Interviewer: The target is the ribonuclease P protein component from the Parcubacteria group: MFKKSERVTKREFTDFFATGKRHHFPLCSIITLPFPKRKVAVVVSKKVVKSAVKRNLIKRRVFAVLHNELSSSNYKGVLLVIVKPAFATLSRKQAAEEFRSIIAQVIKSA

The starting minibinder is: LIEKIERVFKNLIRVVKKILESLEDGELSDEMEDAFADAMEVIEEAEKEGGEPGRTQRRIWRRFPRILRRIKREAEEAEAAQ

Predicted starting complex, target first:
Amino acid sequence: MFKKSERVTKREFTDFFATGKRHHFPLCSIITLPFPKRKVAVVVSKKVVKSAVKRNLIKRRVFAVLHNELSSSNYKGVLLVIVKPAFATLSRKQAAEEFRSIIAQVIKSA
Amino acid sequence: LIEKIERVFKNLIRVVKKILESLEDGELSDEMEDAFADAMEVIEEAEKEGGEPGRTQRRIWRRFPRILRRIKREAEEAEAAQ
């Protein structure tokens, strides 16, 4: 999936969060920033779902969609996803399709 | 963004960066994820409200100190575990 070097650390996240362009949608907020290689993070807070197991499942699903969309577009840059509670109110299929559409949109405008 | 919101946000990030300087780098913890999600919610609300500084200001002042305390607590716990 994403390599360890493509995953954002807590220090990197803090810097990128402060400096990136913000994109807000009903299911998530996204931060983008020009960068020579792709760096990604997915945040799922307890407000989305209490269970840590379920939060990790959501992260895996979101990372999978990200990987497909970023790879097919040859995207380079920072992309941070902050999932919102509304994500958990949709079926698995609906959430994935809505999120894929959001990522396609953000890649075009980034 | 409203100037006061941007100033509070800059202070939040500055404090977080300083706390993180003393820690091993690594993955975001659950508490940091909660804190950044809360911060983004405040930022989005501020961006949408535009010209309502009194309401937005009060929400920022209530929420950002809580966010800072959560991040600081997590850093202290990580340091104690070392």

Designer: All structures and binding changes here are computed predictions, not measurements.

Interviewer: Binder L28 rests against target K10 and F13, and binder F36 against target F13, T14 and F17. What does L28T+F36D do to binding?

Designer: Predicted binding falls sharply. T28 loses its hold, D36 keeps only F13, and the binder shifts. Smaller, polar side chains probably suit this largely hydrophobic patch poorly.

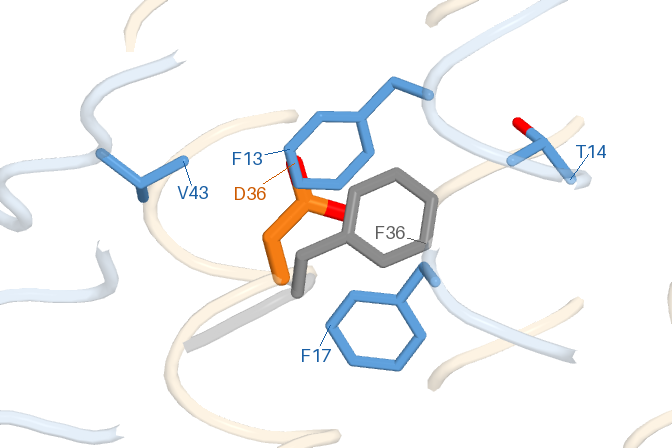
F36D is shown with the old side chain gray, the new orange, and target F13, T14, F17 and V43 blue. Here and below, any dashes link polar atoms that lie close in one sampled model; some don't hold up in repeat predictions, and the text doesn't count them.

Interviewer: Binder D38 pairs with target K47, while I43 touches target F17 and R22. Does D38S+I43L improve binding?

Designer: No, it's predicted to be roughly neutral and isn't kept. Leucine preserves both contacts, while serine gives up a salt bridge that may matter little.

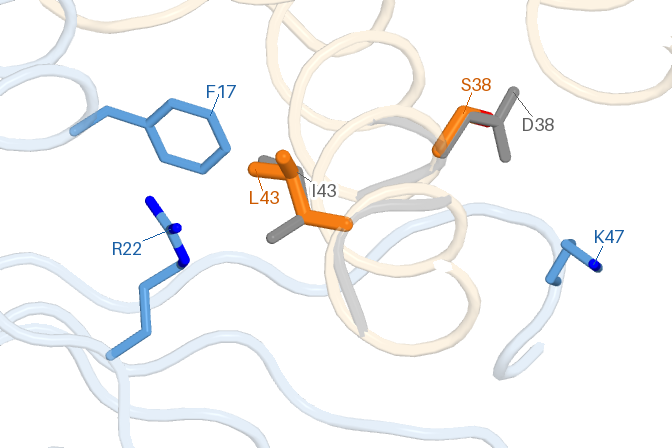
I43L and D38S appear with target F17, R22 and K47.

Interviewer: Binder D34 meets target S45 and K46, and E44 meets target H24 and K84. Does D34E+E44Q make a better binder?

Designer: No, the prediction is about level, so the starting design stays. Salt bridges to K46 and K84 disappear, but packing and hydrogen bonds may suffice.

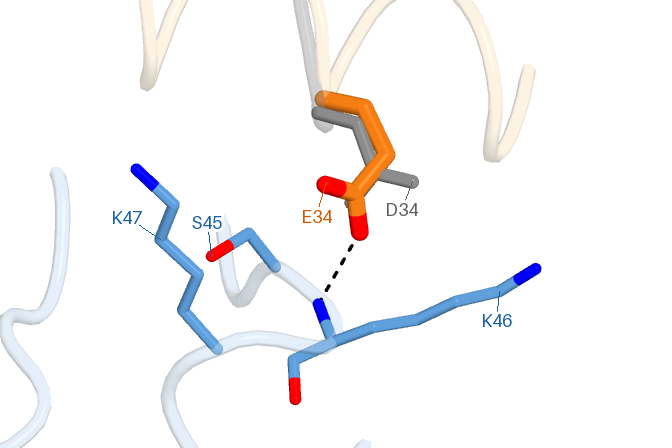
D34E appears with target S45, K46 and K47.

Interviewer: Binder D30 pairs with target R55. How does D30W+F36L, which also changes the phenylalanine on the hydrophobic patch, affect the favorability of binding?

Designer: It's predicted to drop. W30 lies against target A52, R55, N56 and K59, but its salt bridge is gone and L36 misses target T14. The added packing apparently cannot compensate.

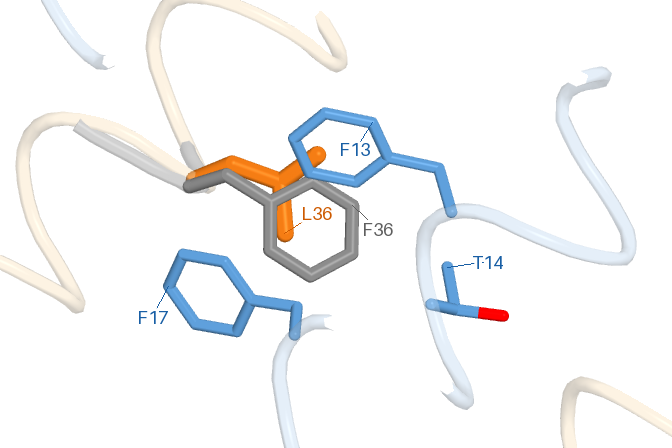
F36L appears with target F13, T14 and F17.

Interviewer: G26, in the binder's loop, shares a backbone hydrogen bond with target K10, while P65 in helix 3 has no lasting contact. Would G26D+P65R beat the starting design?

Designer: Most likely, by a wide predicted margin, and it becomes the working design. D26 keeps that bond and adds a salt bridge to K10, while R65 only grazes target A18. Charge pairing may help, as may removing a helical proline, but neither substitution is isolated.

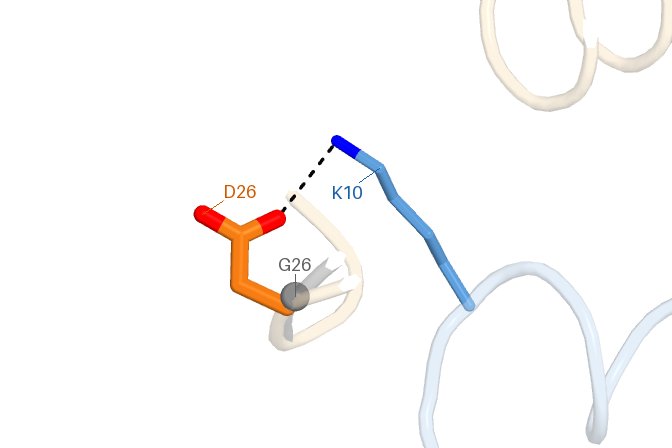
G26D appears with target K10.

Interviewer: Binder F36 and I43 both touch target F17. What follows from F36L+I43V?

Designer: Much weaker predicted binding. L36 loses target T14, and V43 keeps target R22 but loses F17. Shrinking both probably leaves the patch underfilled.

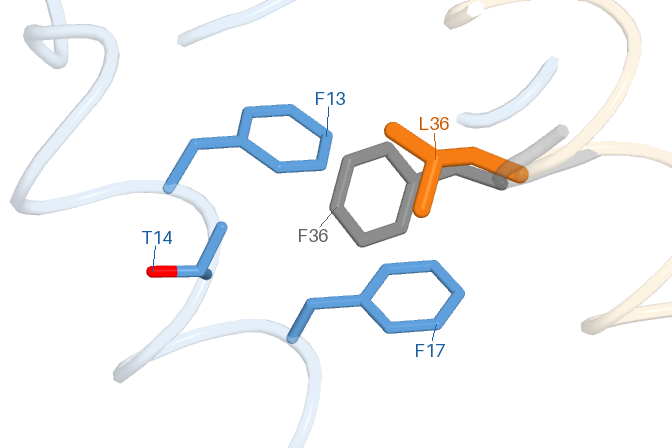
F36L is shown beside target F13, T14 and F17.

Interviewer: Binder D25 hydrogen-bonds to target T9 and the R11 backbone, and D26 pairs with target K10. Does D25I+D26Q improve binding?

Designer: No, modelled binding worsens. I25 merely touches T9, and Q26 trades the salt bridge for a hydrogen bond. This basic stretch seems to prefer acidic partners.

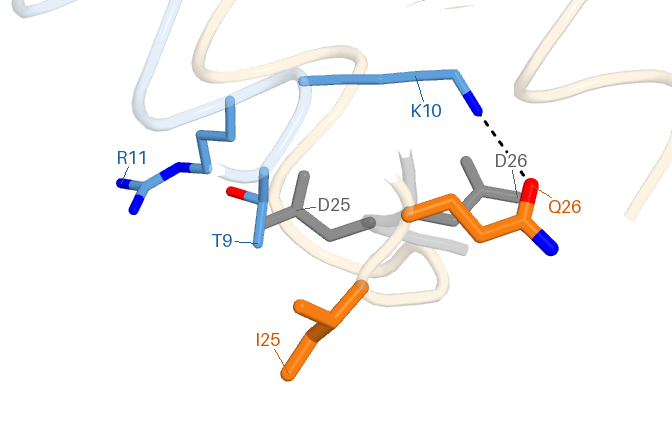
D25I and D26Q appear with target T9, K10 and R11.

Interviewer: Binder M32 leans on target K10, a helical turn from F36 on the hydrophobic patch. Is M32I+F36I a better binder?

Designer: No, it's predicted to be far worse. I32 keeps K10, and I36 exchanges target T14 for V43 and I82. Two loop hydrogen bonds to K10 vanish, suggesting that these branched side chains disturb the fit.

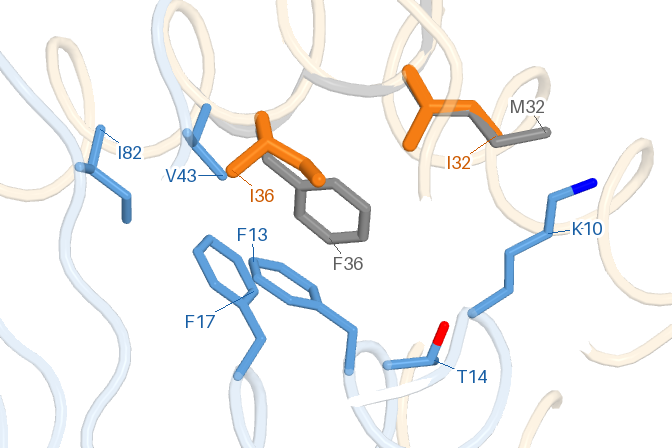
F36I and M32I appear with target K10, F13, T14, F17, V43 and I82.

Interviewer: Binder E27 only brushes target K10, whereas D25 bonds to target T9 and R11. How favorable is binding with D25I+E27D?

Designer: Far less so, as computed. D27 remains marginal, and I25 touches just K10. The likely cost is that isoleucine's side chain cannot hydrogen-bond.

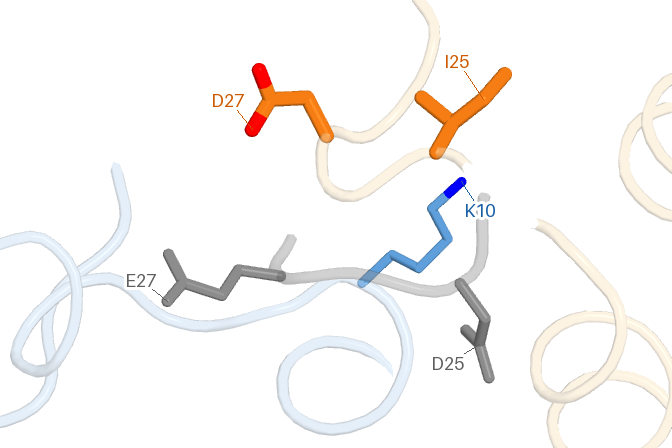
D25I and E27D appear near target K10, with the old binder overlaid on the new pose.

Interviewer: Binder D26 pairs with target K10, and L28 covers target K10 and F13. Would D26V+L28D beat the working design?

Designer: Probably not; it's expected to fall far short. V26 retains a backbone hydrogen bond without the salt bridge, and D28 makes no stable contact. An acid at 28 apparently replaces neither the lost charge pair nor the packing.

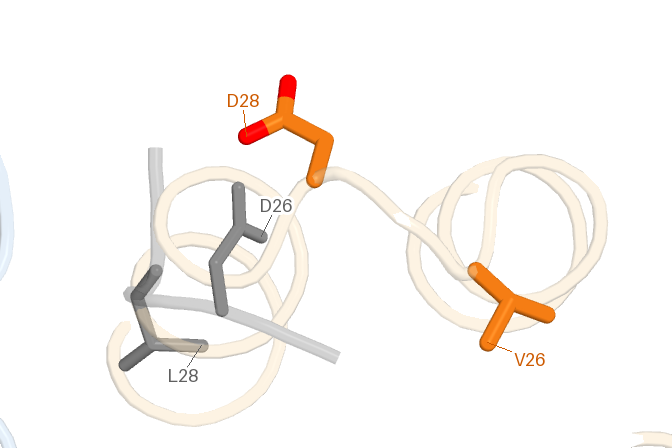
D26V and L28D are shown with the old binder overlaid on the new pose.

Interviewer: Binder S22 hydrogen-bonds to target K10 and R11, and D30 pairs with target R55. What is the consequence of S22P+D30E?

Designer: Reduced predicted binding. E30 preserves the salt bridge, but P22 loses both bonds. Proline, lacking a hydroxyl and a backbone NH, is the likelier cause.

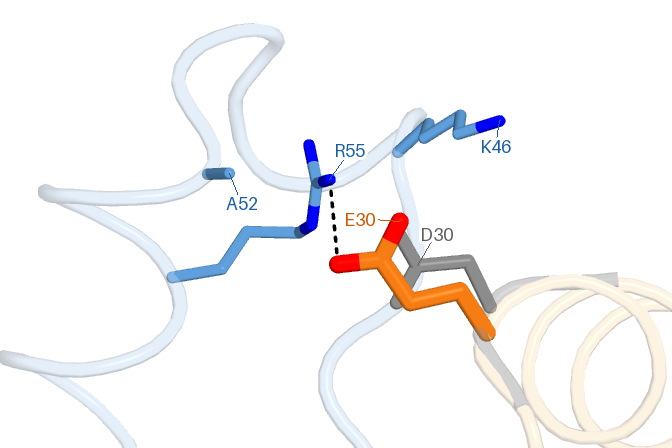
D30E appears with target K46, A52 and R55.

Interviewer: Binder L20 bonds to target R11 through its backbone, and L28 sits on target K10 and F13. Does L20Y+L28M improve binding?

Designer: Yes, in the prediction, and this candidate becomes the working design. Y20 adds packing against R11, M28 keeps leucine's partners, and binder E79 gains a salt bridge to R11. Aromatic rings often pack well against arginine, though methionine's flexibility could also contribute.

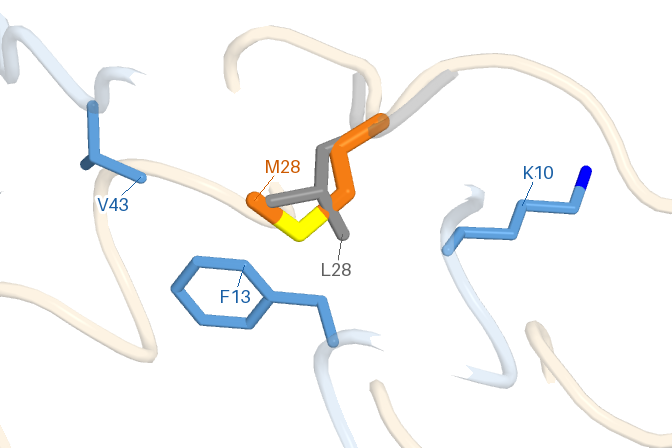
L28M appears with target K10, F13 and V43.

Interviewer: Binder E24 bonds to target K10 through its backbone, and E41 pairs with target K47. Does E24I+E41D make a better binder?

Designer: No, it's modelled as about equal and isn't adopted. Both interactions survive, plausibly because one uses only backbone and the other accepts either acid.

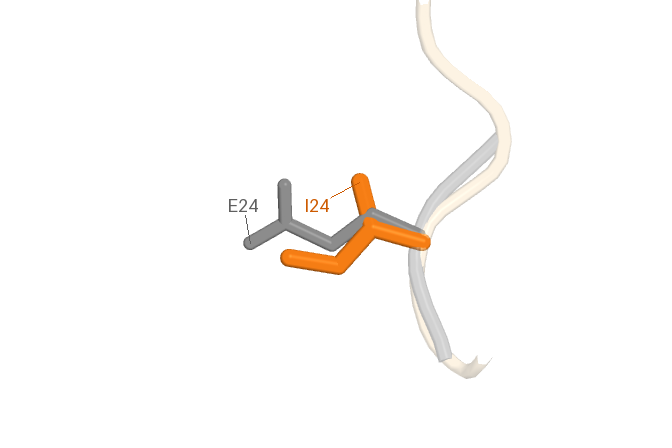
E24I is shown in close-up.

Interviewer: Binder M40 nestles among target F17, R22, H24, S29, I31 and I82, sharing F17 with binder F36. How does F36L+M40R affect the favorability of binding?

Designer: It's predicted to fall steeply. L36 again misses target T14. R40 keeps only S29 and I82 of those partners and approaches target K84, so lost packing and charge repulsion probably combine.

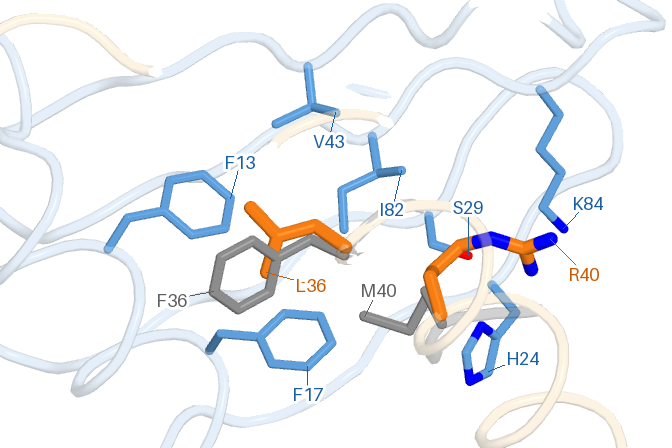
M40R and F36L appear with target F13, F17, H24, S29, V43, I82 and K84.

Interviewer: Binder E27 skims target K10, and A37 skims target V43, S45 and I82. Would E27F+A37R beat the working design?

Designer: Probably not; predicted binding is far weaker. F27 stays peripheral, while R37 presses on S45 and I82 and bonds to the backbone of target V83. Those gains don't explain the result, though binder I19 and S22 losing K10 might contribute.

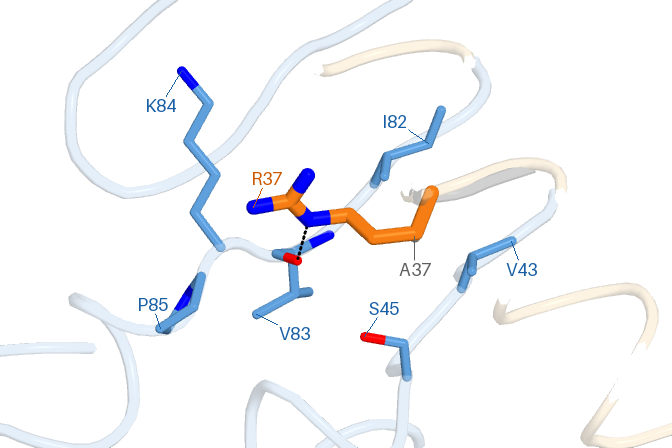
A37R appears with target V43, S45, I82, V83, K84 and P85.

Interviewer: Binder L12 scarcely reaches target F17, and E41 pairs with target K47. What does L12Y+E41Q do?

Designer: Predicted binding is essentially unaltered, so the working design stands. Y12 settles against F17, but binder W61 loses that contact and Q41 forfeits the salt bridge. Gains and losses may cancel.

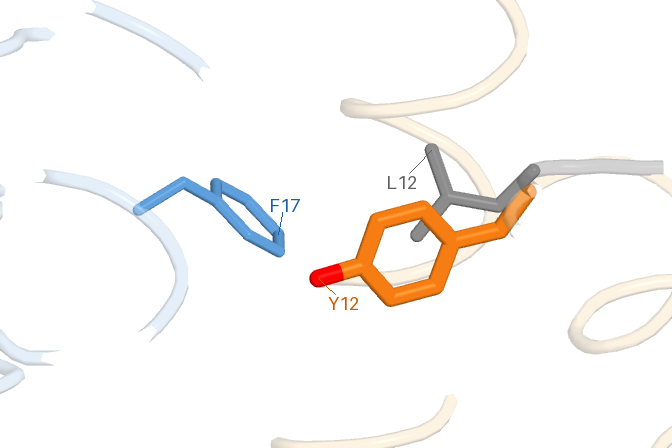
L12Y appears with target F17.

Interviewer: Binder I19 touches target K10 and R11, and W61 touches target F17. Does I19V+W61Y improve binding?

Designer: No, computed binding is much worse. Neither replacement holds a contact, and binder S22 loses its hydrogen bonds to the target. The smaller side chains may lack the reach.

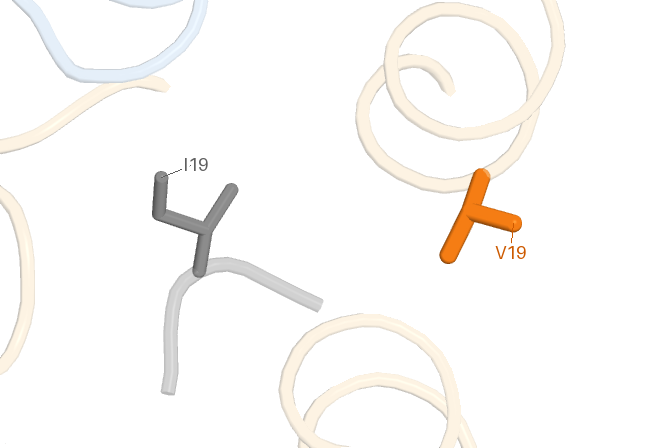
I19V is shown with the old binder overlaid on the new pose.

Interviewer: Binder E33 touches target V43, bonds to the V44 backbone and pairs with K59, while binder R65 rests on target A18. Is E33Y+R65L a better binder?

Designer: No, a worse one by prediction. Y33 keeps only V43, and L65 moves to target F17. Losing glutamate's polar interactions probably outweighs removing a positive charge near target R22.

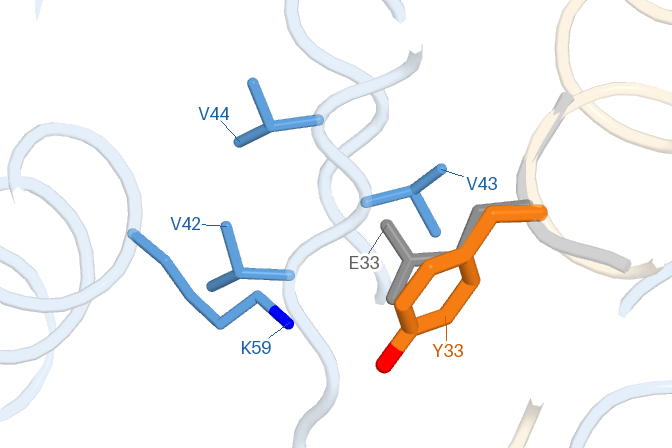
E33Y appears with target V42, V43, V44 and K59.

Interviewer: Which design comes out best overall?

Designer: The one carrying L20Y+G26D+L28M+P65R, predicted to bind far better than the start, with a confidently modelled interface: LIEKIERVFKNLIRVVKKIYESLEDDEMSDEMEDAFADAMEVIEEAEKEGGEPGRTQRRIWRRFRRILRRIKREAEEAEAAQ

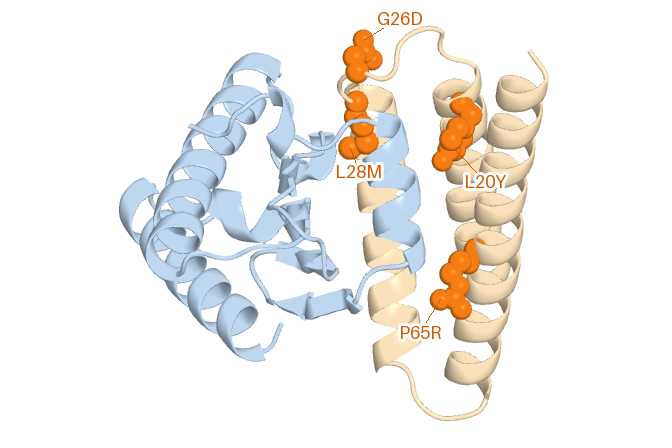
The final complex shows the target pale blue, the binder pale orange, and side chains differing from the start as orange spheres.

Interviewer: What does this target want from a binder?

Designer: Substitutions come in pairs, so individual preferences are inferred. The predictions favor a polar, acidic binder loop, with S22, D25 and D26 facing target T9, K10 and R11. Around it they favor packing from binder I19, Y20 and methionine or leucine at 28.

On the target's hydrophobic surface around F13, F17 and I82, they favor binder F36, M40 and isoleucine or leucine at 43, with W61 alongside. Binder E33 suits the target's V44 backbone and K59, whereas the binder's acids at 34, 38, 41 and 44 look more forgiving.

They disfavor replacing the binder's aromatic ring at 36, putting charge at 28, 36 or 40, and stripping the loop's hydrogen bonds. Arginine at 37 and smaller side chains at 19, 43 or 61 also warrant caution.